# Antibody substitutions against GrpE

Our target is the nucleotide exchange factor GrpE from Actinomycetota: MAVDKNNALEEEIKLELANSQEIKDYAEKVKTMDKGALEAELARLDDALEDAEDEMKQMIRQTGVHVYAVQIEASRDEFEREKARISEKKRLVNEAL

Our starting antibody Fv, numbered sequentially along each chain, is: VH: QVQLVQSGAEVKKPGSSVKVSCKASGGTFGNLGLSWVRQAPGQGLEWMGWIISLYGDTNYAQKFQGRVIITADESSNTAYMELNSLKSEDTAVYYCAKGEQRESRGIPLFRLDRLEIWGQGTMVTVSS VL: DIVLTQTPLSLPVSLGDQASISCRSSQSLLDSYQNYKLHWYLQKPGQSPKLLIYKLSYRVSGVPDRFSGSGSGTDFTLKISRVEAEDLGVYFCSQATDGDILTFGAGTKLELK

Here is the predicted structure of the unmutated complex.
Amino acid sequence: MAVDKNNALEEEIKLELANSQEIKDYAEKVKTMDKGALEAELARLDDALEDAEDEMKQMIRQTGVHVYAVQIEASRDEFEREKARISEKKRLVNEAL
Amino acid sequence: QVQLVQSGAEVKKPGSSVKVSCKASGGTFGNLGLSWVRQAPGQGLEWMGWIISLYGDTNYAQKFQGRVIITADESSNTAYMELNSLKSEDTAVYYCAKGEQRESRGIPLFRLDRLEIWGQGTMVTVSS
Amino acid sequence: DIVLTQTPLSLPVSLGDQASISCRSSQSLLDSYQNYKLHWYLQKPGQSPKLLIYKLSYRVSGVPDRFSGSGSGTDFTLKISRVEAEDLGVYFCSQATDGDILTFGAGTKLELK
Repeated sequence: MAVDKNNALEEEIKLELANSQEIKDYAEKVKTMDKGALEAELARLDDALEDAEDEMKQMIRQTGVHVYAVQIEASRDEFEREKARISEKKRLVNEAL
Repeated sequence: QVQLVQSGAEVKKPGSSVKVSCKASGGTFGNLGLSWVRQAPGQGLEWMGWIISLYGDTNYAQKFQGRVIITADESSNTAYMELNSLKSEDTAVYYCAKGEQRESRGIPLFRLDRLEIWGQGTMVTVSS
Repeated sequence: DIVLTQTPLSLPVSLGDQASISCRSSQSLLDSYQNYKLHWYLQKPGQSPKLLIYKLSYRVSGVPDRFSGSGSGTDFTLKISRVEAEDLGVYFCSQATDGDILTFGAGTKLELK
């Protein structure tokens, strides 16, 4: 039986985030930030998440109708990982607020 | 800075069509992404549709499906909104509007929902 | 389409009053990345609308800090701590479903008593 691919990717990303040195370093950086810095960082992350979503739409428009499904899927996985990293950073900033 | 300059006011008879232009100054070829919004006298804002000229991609509000055509001329950096089968309730100011030009990793990004730059508006009056 | 219901439709004030404008959506505006693409516009008489607040609570550059936006789920609020004459006009909330369909509230006219 085919495994739900979205569930498999979601679980892979959770493991990657749990073991990410980048996220661990970010969590320590957040502890040193005051309220004003946290609010500015949250605004930056919100814009970055919106840009990542728009990048995927733009990439599909530029290449998606003319590329193989495997290439499109690999690009989607990359964007889902980036969005998940940004979302995790947002979670850490919100916890510190 | 990007400015949006629209064509002048028009007076139309019922059953006719109108085509409003919106020229973006300071934009580059292929980067025109914008929405059309109208406002009847004394009333609120009503989104009609958007275009992303780079991809030839359009989207229309259901109310205007079949009556509105949004196009772009990339050589003149100009978008157009054509509304057909005009009725008196189509009397309104018609705006073009767009979001801030953004780019990520060399890819131009179009924000069509938070409308930061507005044209001056074009009054279209439909009267018998 | 997502319906935005603004209340009140008319808000008479005296200069210096606090003002509060509600926008309610027919369904949650929270996306899977915890963002709200809810925006506020001000239209002064005879002018084009101007973006005031974007993504729930971010003020456009040059917008005074007496303006604040807040909310969650389906309930959103724009507050003006001390109304000035330049704040008079019609306020609209807006939203977009993944950038495909934009809808606006009917507007709230902020006017002198």

Every structure and binding effect here is computed, not measured.

## Heavy Tyr55 to Gly

We begin in CDR-H2, where heavy Tyr55 lies against target Gln58, Arg61 and Gln62, hydrogen bonding to both glutamines. For binding, changing it to Gly is predicted to be detrimental. No reliable pose emerges, probably because glycine offers nothing to replace the ring. The starting design remains the current lead.

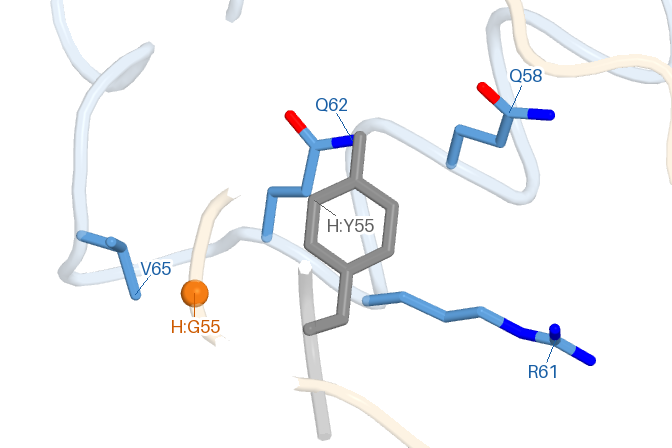
Heavy Tyr55 to Gly near target Gln58, Arg61 and Gln62, with the old side chain gray, the new residue orange and the target blue. Throughout, dashed lines are the polar contacts of just the one model drawn; the description keeps to bonds found in a majority of the models.

## Heavy Arg105 to Val, heavy Arg114 to Gln, light Lys37 to Asn

All three original residues form salt bridges with the target: heavy Arg105 with Glu55 and Glu78, heavy Arg114 with Asp47 and Glu50, and light Lys37 with Glu53. The substitutions are predicted to make the binder less potent than the current lead. Its placement becomes uncertain. Stripping positive charge opposite an acidic surface is the likely cost, though we cannot apportion it.

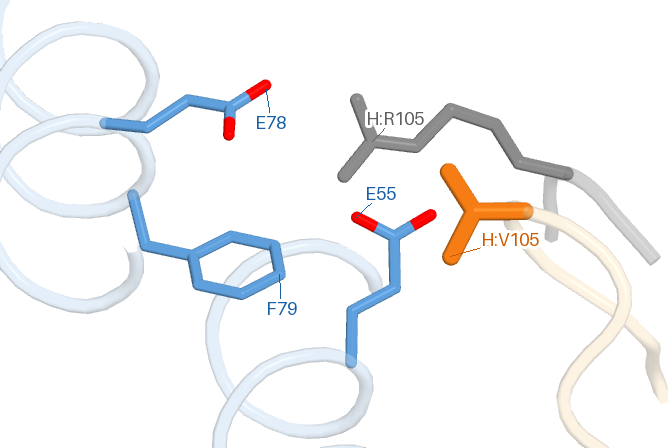
Heavy Arg105 to Val, overlaid on the earlier pose, near target Glu55, Glu78 and Phe79.

## Heavy Leu109 to Pro

In CDR-H3, heavy Leu109 nestles among target Asp51, Asp54, Glu55 and Gln58. In terms of predicted binding, proline is a step backward. The complex cannot be modelled with confidence; proline may lose that fit and distort the loop.

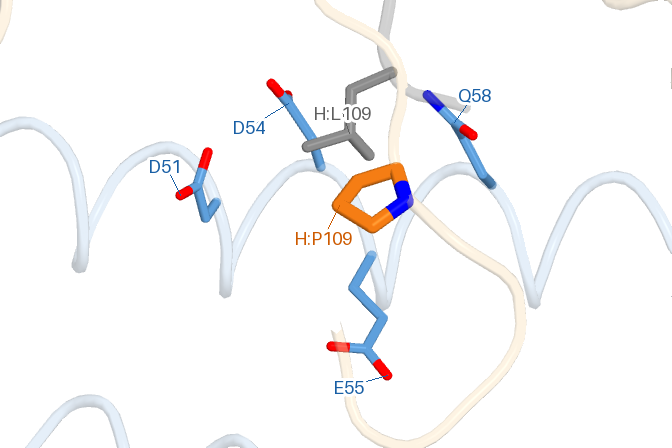
Heavy Leu109 to Pro near target Asp51, Asp54, Glu55 and Gln58.

## Heavy Arg111 to Lys, heavy Arg114 to Gly, light Tyr33 to Lys

Heavy Arg111 pairs with target Asp47, Glu50, Asp51 and Asp54, and heavy Arg114 shares the first two. Light Tyr33 rests on target Leu49, Glu53 and Lys83. Following these substitutions, the binder is expected to bind less tightly, and no dependable pose appears. Lysine may not span several carboxylates as arginine does, but the lost ring or the glycine could equally matter.

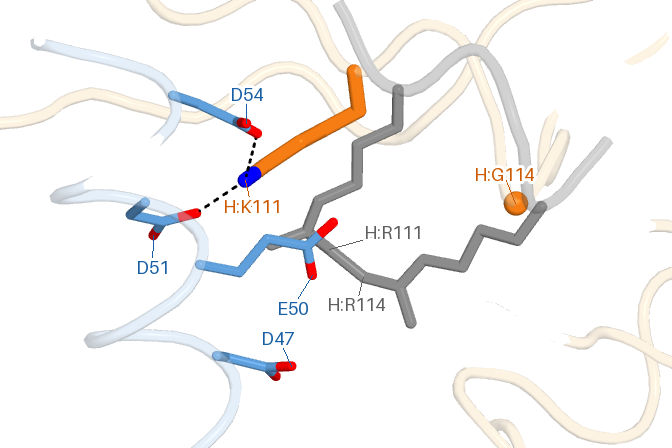
Heavy Arg111 to Lys and heavy Arg114 to Gly near target Asp47, Glu50, Asp51 and Asp54.

## Heavy Arg102 to Pro, heavy Phe110 to Lys, light Tyr33 to Phe

Heavy Arg102 bridges to target Asp51, and heavy Phe110 leans on target Gln58. Light Tyr33, besides its packing, hydrogen bonds to target Glu80 and Lys90. The modelled grip of this variant loosens. With the pose unresolved and three changes at once, we cannot single out a cause.

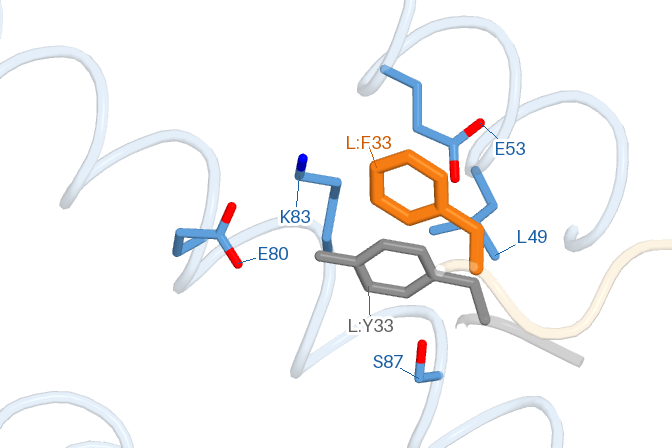
Light Tyr33 to Phe, overlaid on the earlier pose, near target Leu49, Glu53, Glu80 and Lys83.

## Heavy Leu109 to Arg

Back to the leucine amid target Asp51, Asp54, Glu55 and Gln58. Arginine here is computed to be detrimental and leaves no convincing pose. Its charge complements the neighbors, so, taken with proline, this suggests the site depends on leucine's shape.

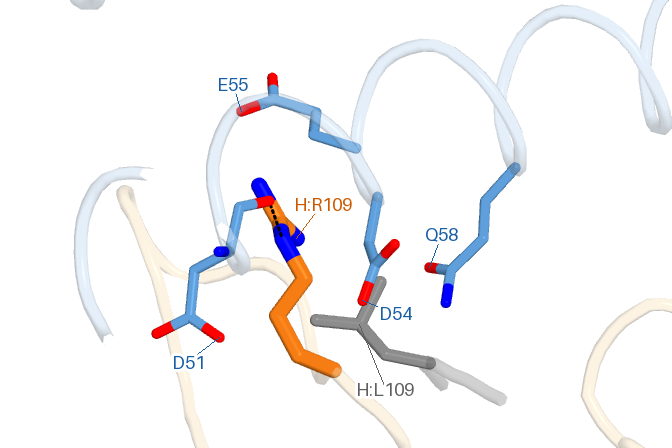
Heavy Leu109 to Arg near target Asp51, Asp54, Glu55 and Gln58.

## Heavy Tyr55 to Phe, heavy Ser104 to Asp, heavy Arg105 to Lys

Heavy Tyr55 hydrogen bonds to target Gln58 and Gln62, while heavy Ser104 and Arg105 both engage target Glu55. These substitutions are predicted to lower potency, and the binding geometry is unclear. The new aspartate could repel that glutamate, though the other changes are not cleared.

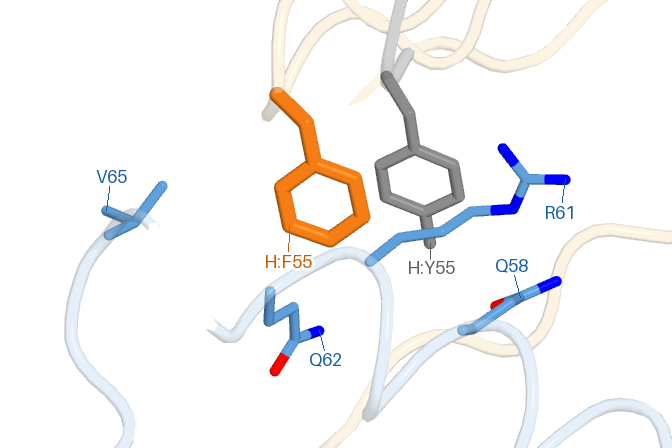
Heavy Tyr55 to Phe near target Gln58, Arg61 and Gln62.

## Light Asp98 to Gly

Light Asp98, in CDR-L3, has no lasting contact with the target. Glycine is neither a predicted gain nor a loss, so we keep the current lead. The position stays out of contact, and heavy Arg105 gives up its bridge to target Glu78 at no apparent cost.

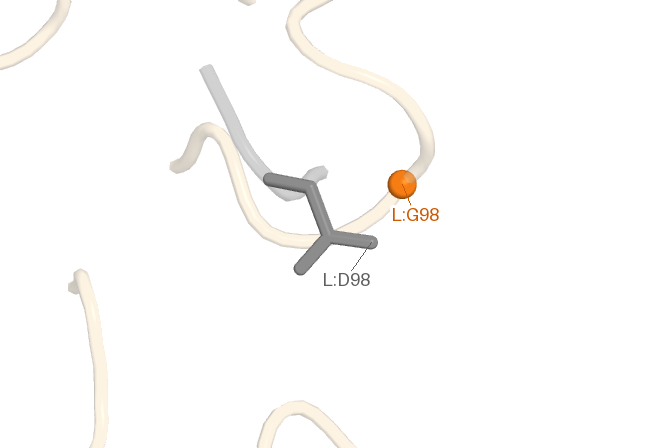
Light Asp98 to Gly, with the old binder overlaid on the new pose and no target residue close enough to draw.

## Heavy Tyr55 to Arg

Now the tyrosine against target Gln58, Arg61 and Gln62 becomes arginine. We expect this variant to bind less tightly, and it finds no trustworthy pose. Repulsion from target Arg61 may contribute, but the glycine result suggests that losing tyrosine is costly in itself.

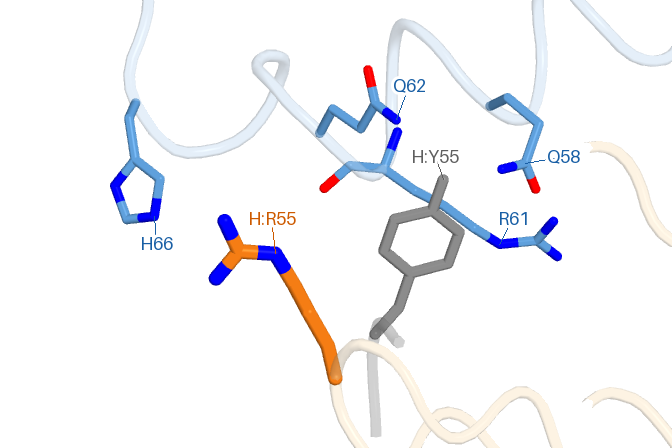
Heavy Tyr55 to Arg, overlaid on the earlier pose, near target Gln58, Arg61 and Gln62.

## Light Lys37 to His

In CDR-L1, light Lys37 lies along target Glu50 and pairs with Glu53. With histidine, the predicted grip neither tightens nor loosens, and the lysine stays. Histidine only grazes target Glu50, and light Lys55 loses its bridge to target Asp47. These pairings seem dispensable here.

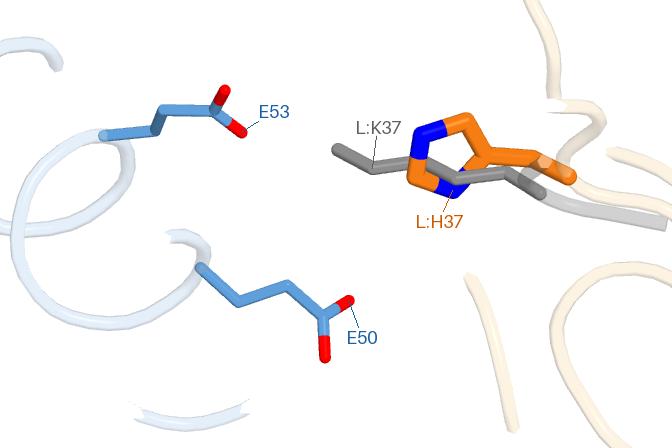
Light Lys37 to His near target Glu50 and Glu53.

## Light Tyr33 to Phe

This time the substitution comes alone, at the ring that touches target Leu49, Glu53 and Lys83 and hydrogen bonds to Glu80 and Lys90. It is predicted to be beneficial, and becomes the current lead.

The pose shifts, putting phenylalanine against target Glu53, Met56, Lys57 and Phe79. Light Asn35 gains a hydrogen bond to target Glu53, while heavy Arg111 releases target Asp47. Without its hydroxyl, the ring probably settles more easily on nonpolar surface. The earlier setback involving this substitution therefore likely came from its heavy-chain companions.

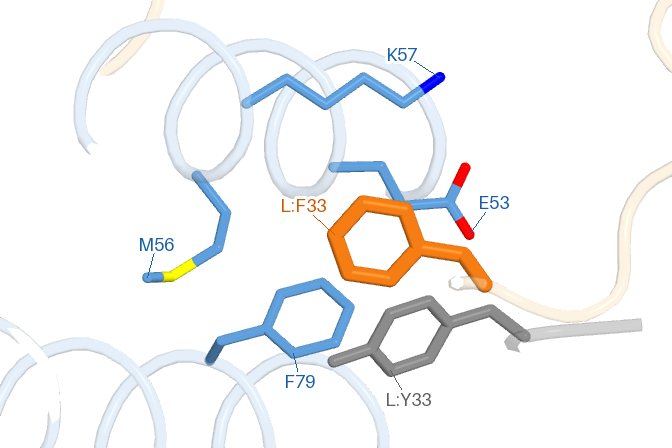
Light Tyr33 to Phe, with the old binder overlaid on the new pose, near target Glu53, Met56, Lys57 and Phe79.

## Heavy Arg102 to Lys, heavy Glu103 to Ile, light Leu56 to Val

Heavy Arg102 touches target Asp47 and pairs with Asp51, which heavy Glu103 just brushes. Light Leu56 makes no consistent contact. The variant is predicted to be about as potent as the current lead, and is set aside. Lysine bridges both aspartates, apparently preserving the arginine's role, while the other new residues stay clear of the target.

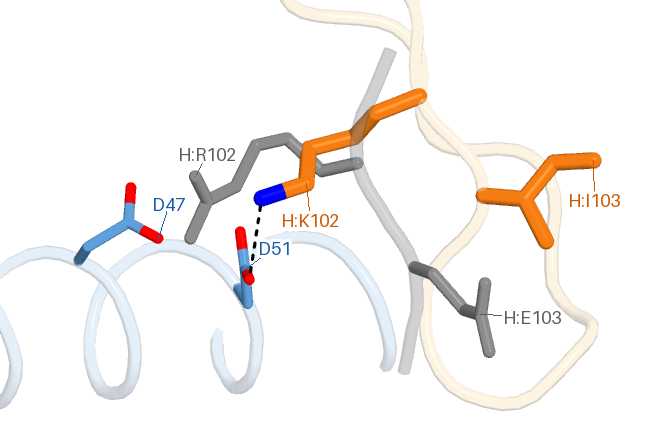
Heavy Arg102 to Lys and heavy Glu103 to Ile near target Asp47 and Asp51.

## Light Asn35 to Ile

Light Asn35, also in CDR-L1, hydrogen bonds to target Glu53. In terms of predicted binding, isoleucine is an improvement, and we carry it forward. It sits against target Leu49, Glu50 and Glu53, and heavy Arg105 gains a bridge to target Glu82. Covering the leucine and the glutamates' carbon stems plausibly outweighs an exposed hydrogen bond.

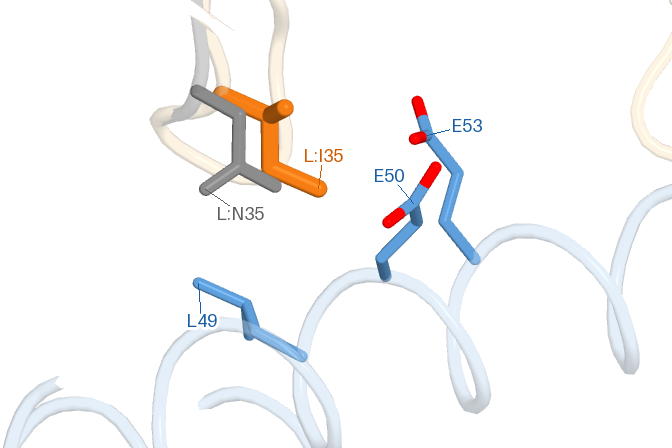
Light Asn35 to Ile, with the old binder overlaid on the new pose, near target Leu49, Glu50 and Glu53.

## Heavy Phe110 to Tyr

Heavy Phe110 now only skims target Gln58. With tyrosine, the binder is expected to bind about as tightly as the current lead, which we retain. The new side chain lightly touches target Asp54 and Gln58, so the hydroxyl seems to add little.

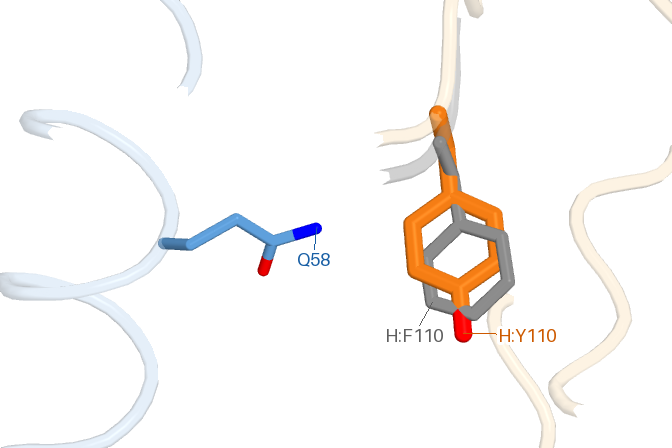
Heavy Phe110 to Tyr near target Gln58.

## Light Asp98 to Gln

Light Asp98 still sits apart from the target. With glutamine, the modelled grip is essentially unchanged, and so is our lead. Glutamine finds no partner either, and heavy Arg105 loses its bridge to target Glu82 without evident penalty.

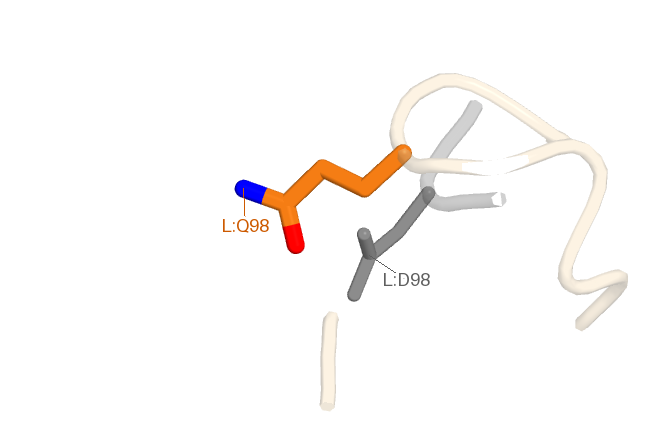
Light Asp98 to Gln, with no target residue close enough to draw.

## Light Phe33 to Leu

In the current lead, light Phe33 covers target Leu49, Ala52, Glu53, Met56 and Lys83. Leucine is predicted to be detrimental, so phenylalanine stays. The smaller side chain reaches only target Leu49 and Glu53, suggesting that this patch needs a ring's breadth as well as hydrophobicity.

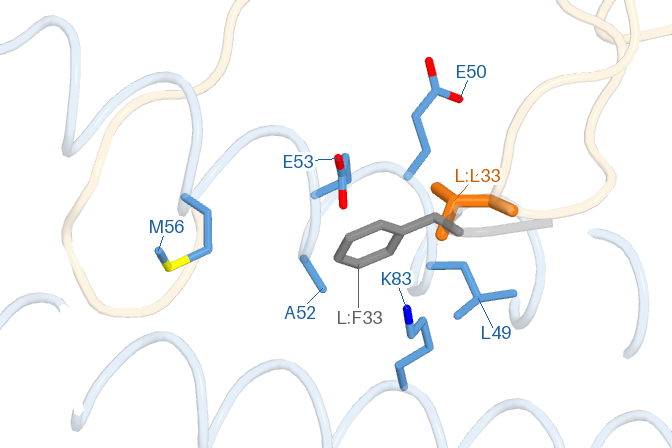
Light Phe33 to Leu near target Leu49, Ala52, Glu53, Met56 and Lys83.

## Heavy Ile107 to Arg, heavy Asp113 to Asn, light Asp98 to Gln

Heavy Ile107 grazes target Gln58, heavy Asp113 sits near the like charge of target Glu50, and light Asp98 has no stable partner. Together, the substitutions are predicted to make the binder more potent, and this variant takes the lead.

Heavy Asn113 hydrogen bonds to target Glu50, heavy Arg107 just reaches target Gln62, and light Gln98 stays out of contact. The backbone of heavy Phe110 gains a hydrogen bond to target Gln58, while heavy Tyr55 loses its bond to target Gln62. Turning repulsion into a hydrogen bond is an attractive explanation, but only the glutamine has been tried alone, with no clear effect.

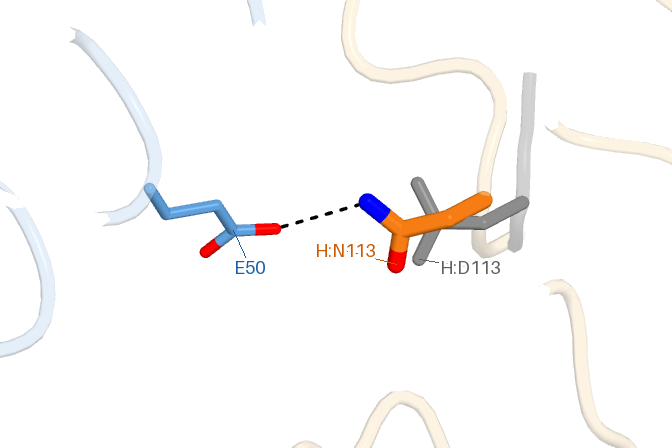
Heavy Asp113 to Asn near target Glu50.

## What this target wants

That variant is our best overall, carrying heavy Arg107 and Asn113 with light Phe33, Ile35 and Gln98. Its predicted binding is far better than the starting design's, though confidence in the interface is moderate.

Its sequence is: VH: QVQLVQSGAEVKKPGSSVKVSCKASGGTFGNLGLSWVRQAPGQGLEWMGWIISLYGDTNYAQKFQGRVIITADESSNTAYMELNSLKSEDTAVYYCAKGEQRESRGRPLFRLNRLEIWGQGTMVTVSS VL: DIVLTQTPLSLPVSLGDQASISCRSSQSLLDSFQIYKLHWYLQKPGQSPKLLIYKLSYRVSGVPDRFSGSGSGTDFTLKISRVEAEDLGVYFCSQATQGDILTFGAGTKLELK

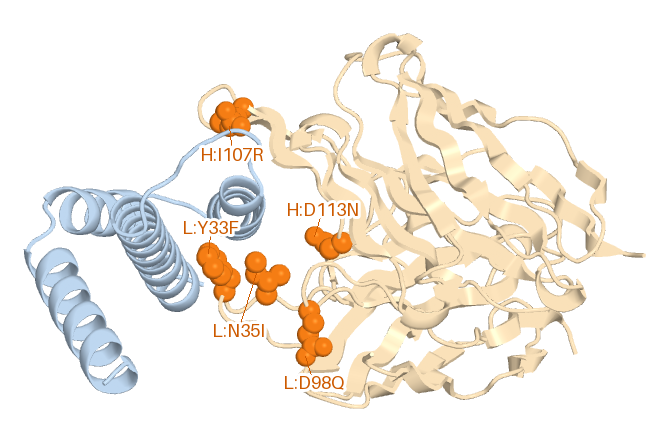
The whole final complex, with the target pale blue, the binder pale orange and side chains that differ from the start as orange spheres.

The predictions favor positive side chains along the target's acidic helix, from Asp47 to Glu55. Heavy Arg102, Arg105, Arg111 and Arg114 and light Lys55 supply them, with lysine apparently acceptable at heavy 102. Facing target Glu50, a neutral hydrogen bond donor at heavy 113 seems preferable to an acid.

They also favor nonpolar packing: phenylalanine at light 33 and isoleucine at light 35 over the patch around target Leu49, and leucine at heavy 109 between target Asp51 and Glu55. Heavy 55 prefers its tyrosine beside target Gln62, while light 37, light 98 and heavy 110 tolerate the single substitutions tried.

They discourage removing several positive charges together, shrinking the ring at light 33, and replacing heavy Tyr55 or Leu109, even when a new charge looks complementary.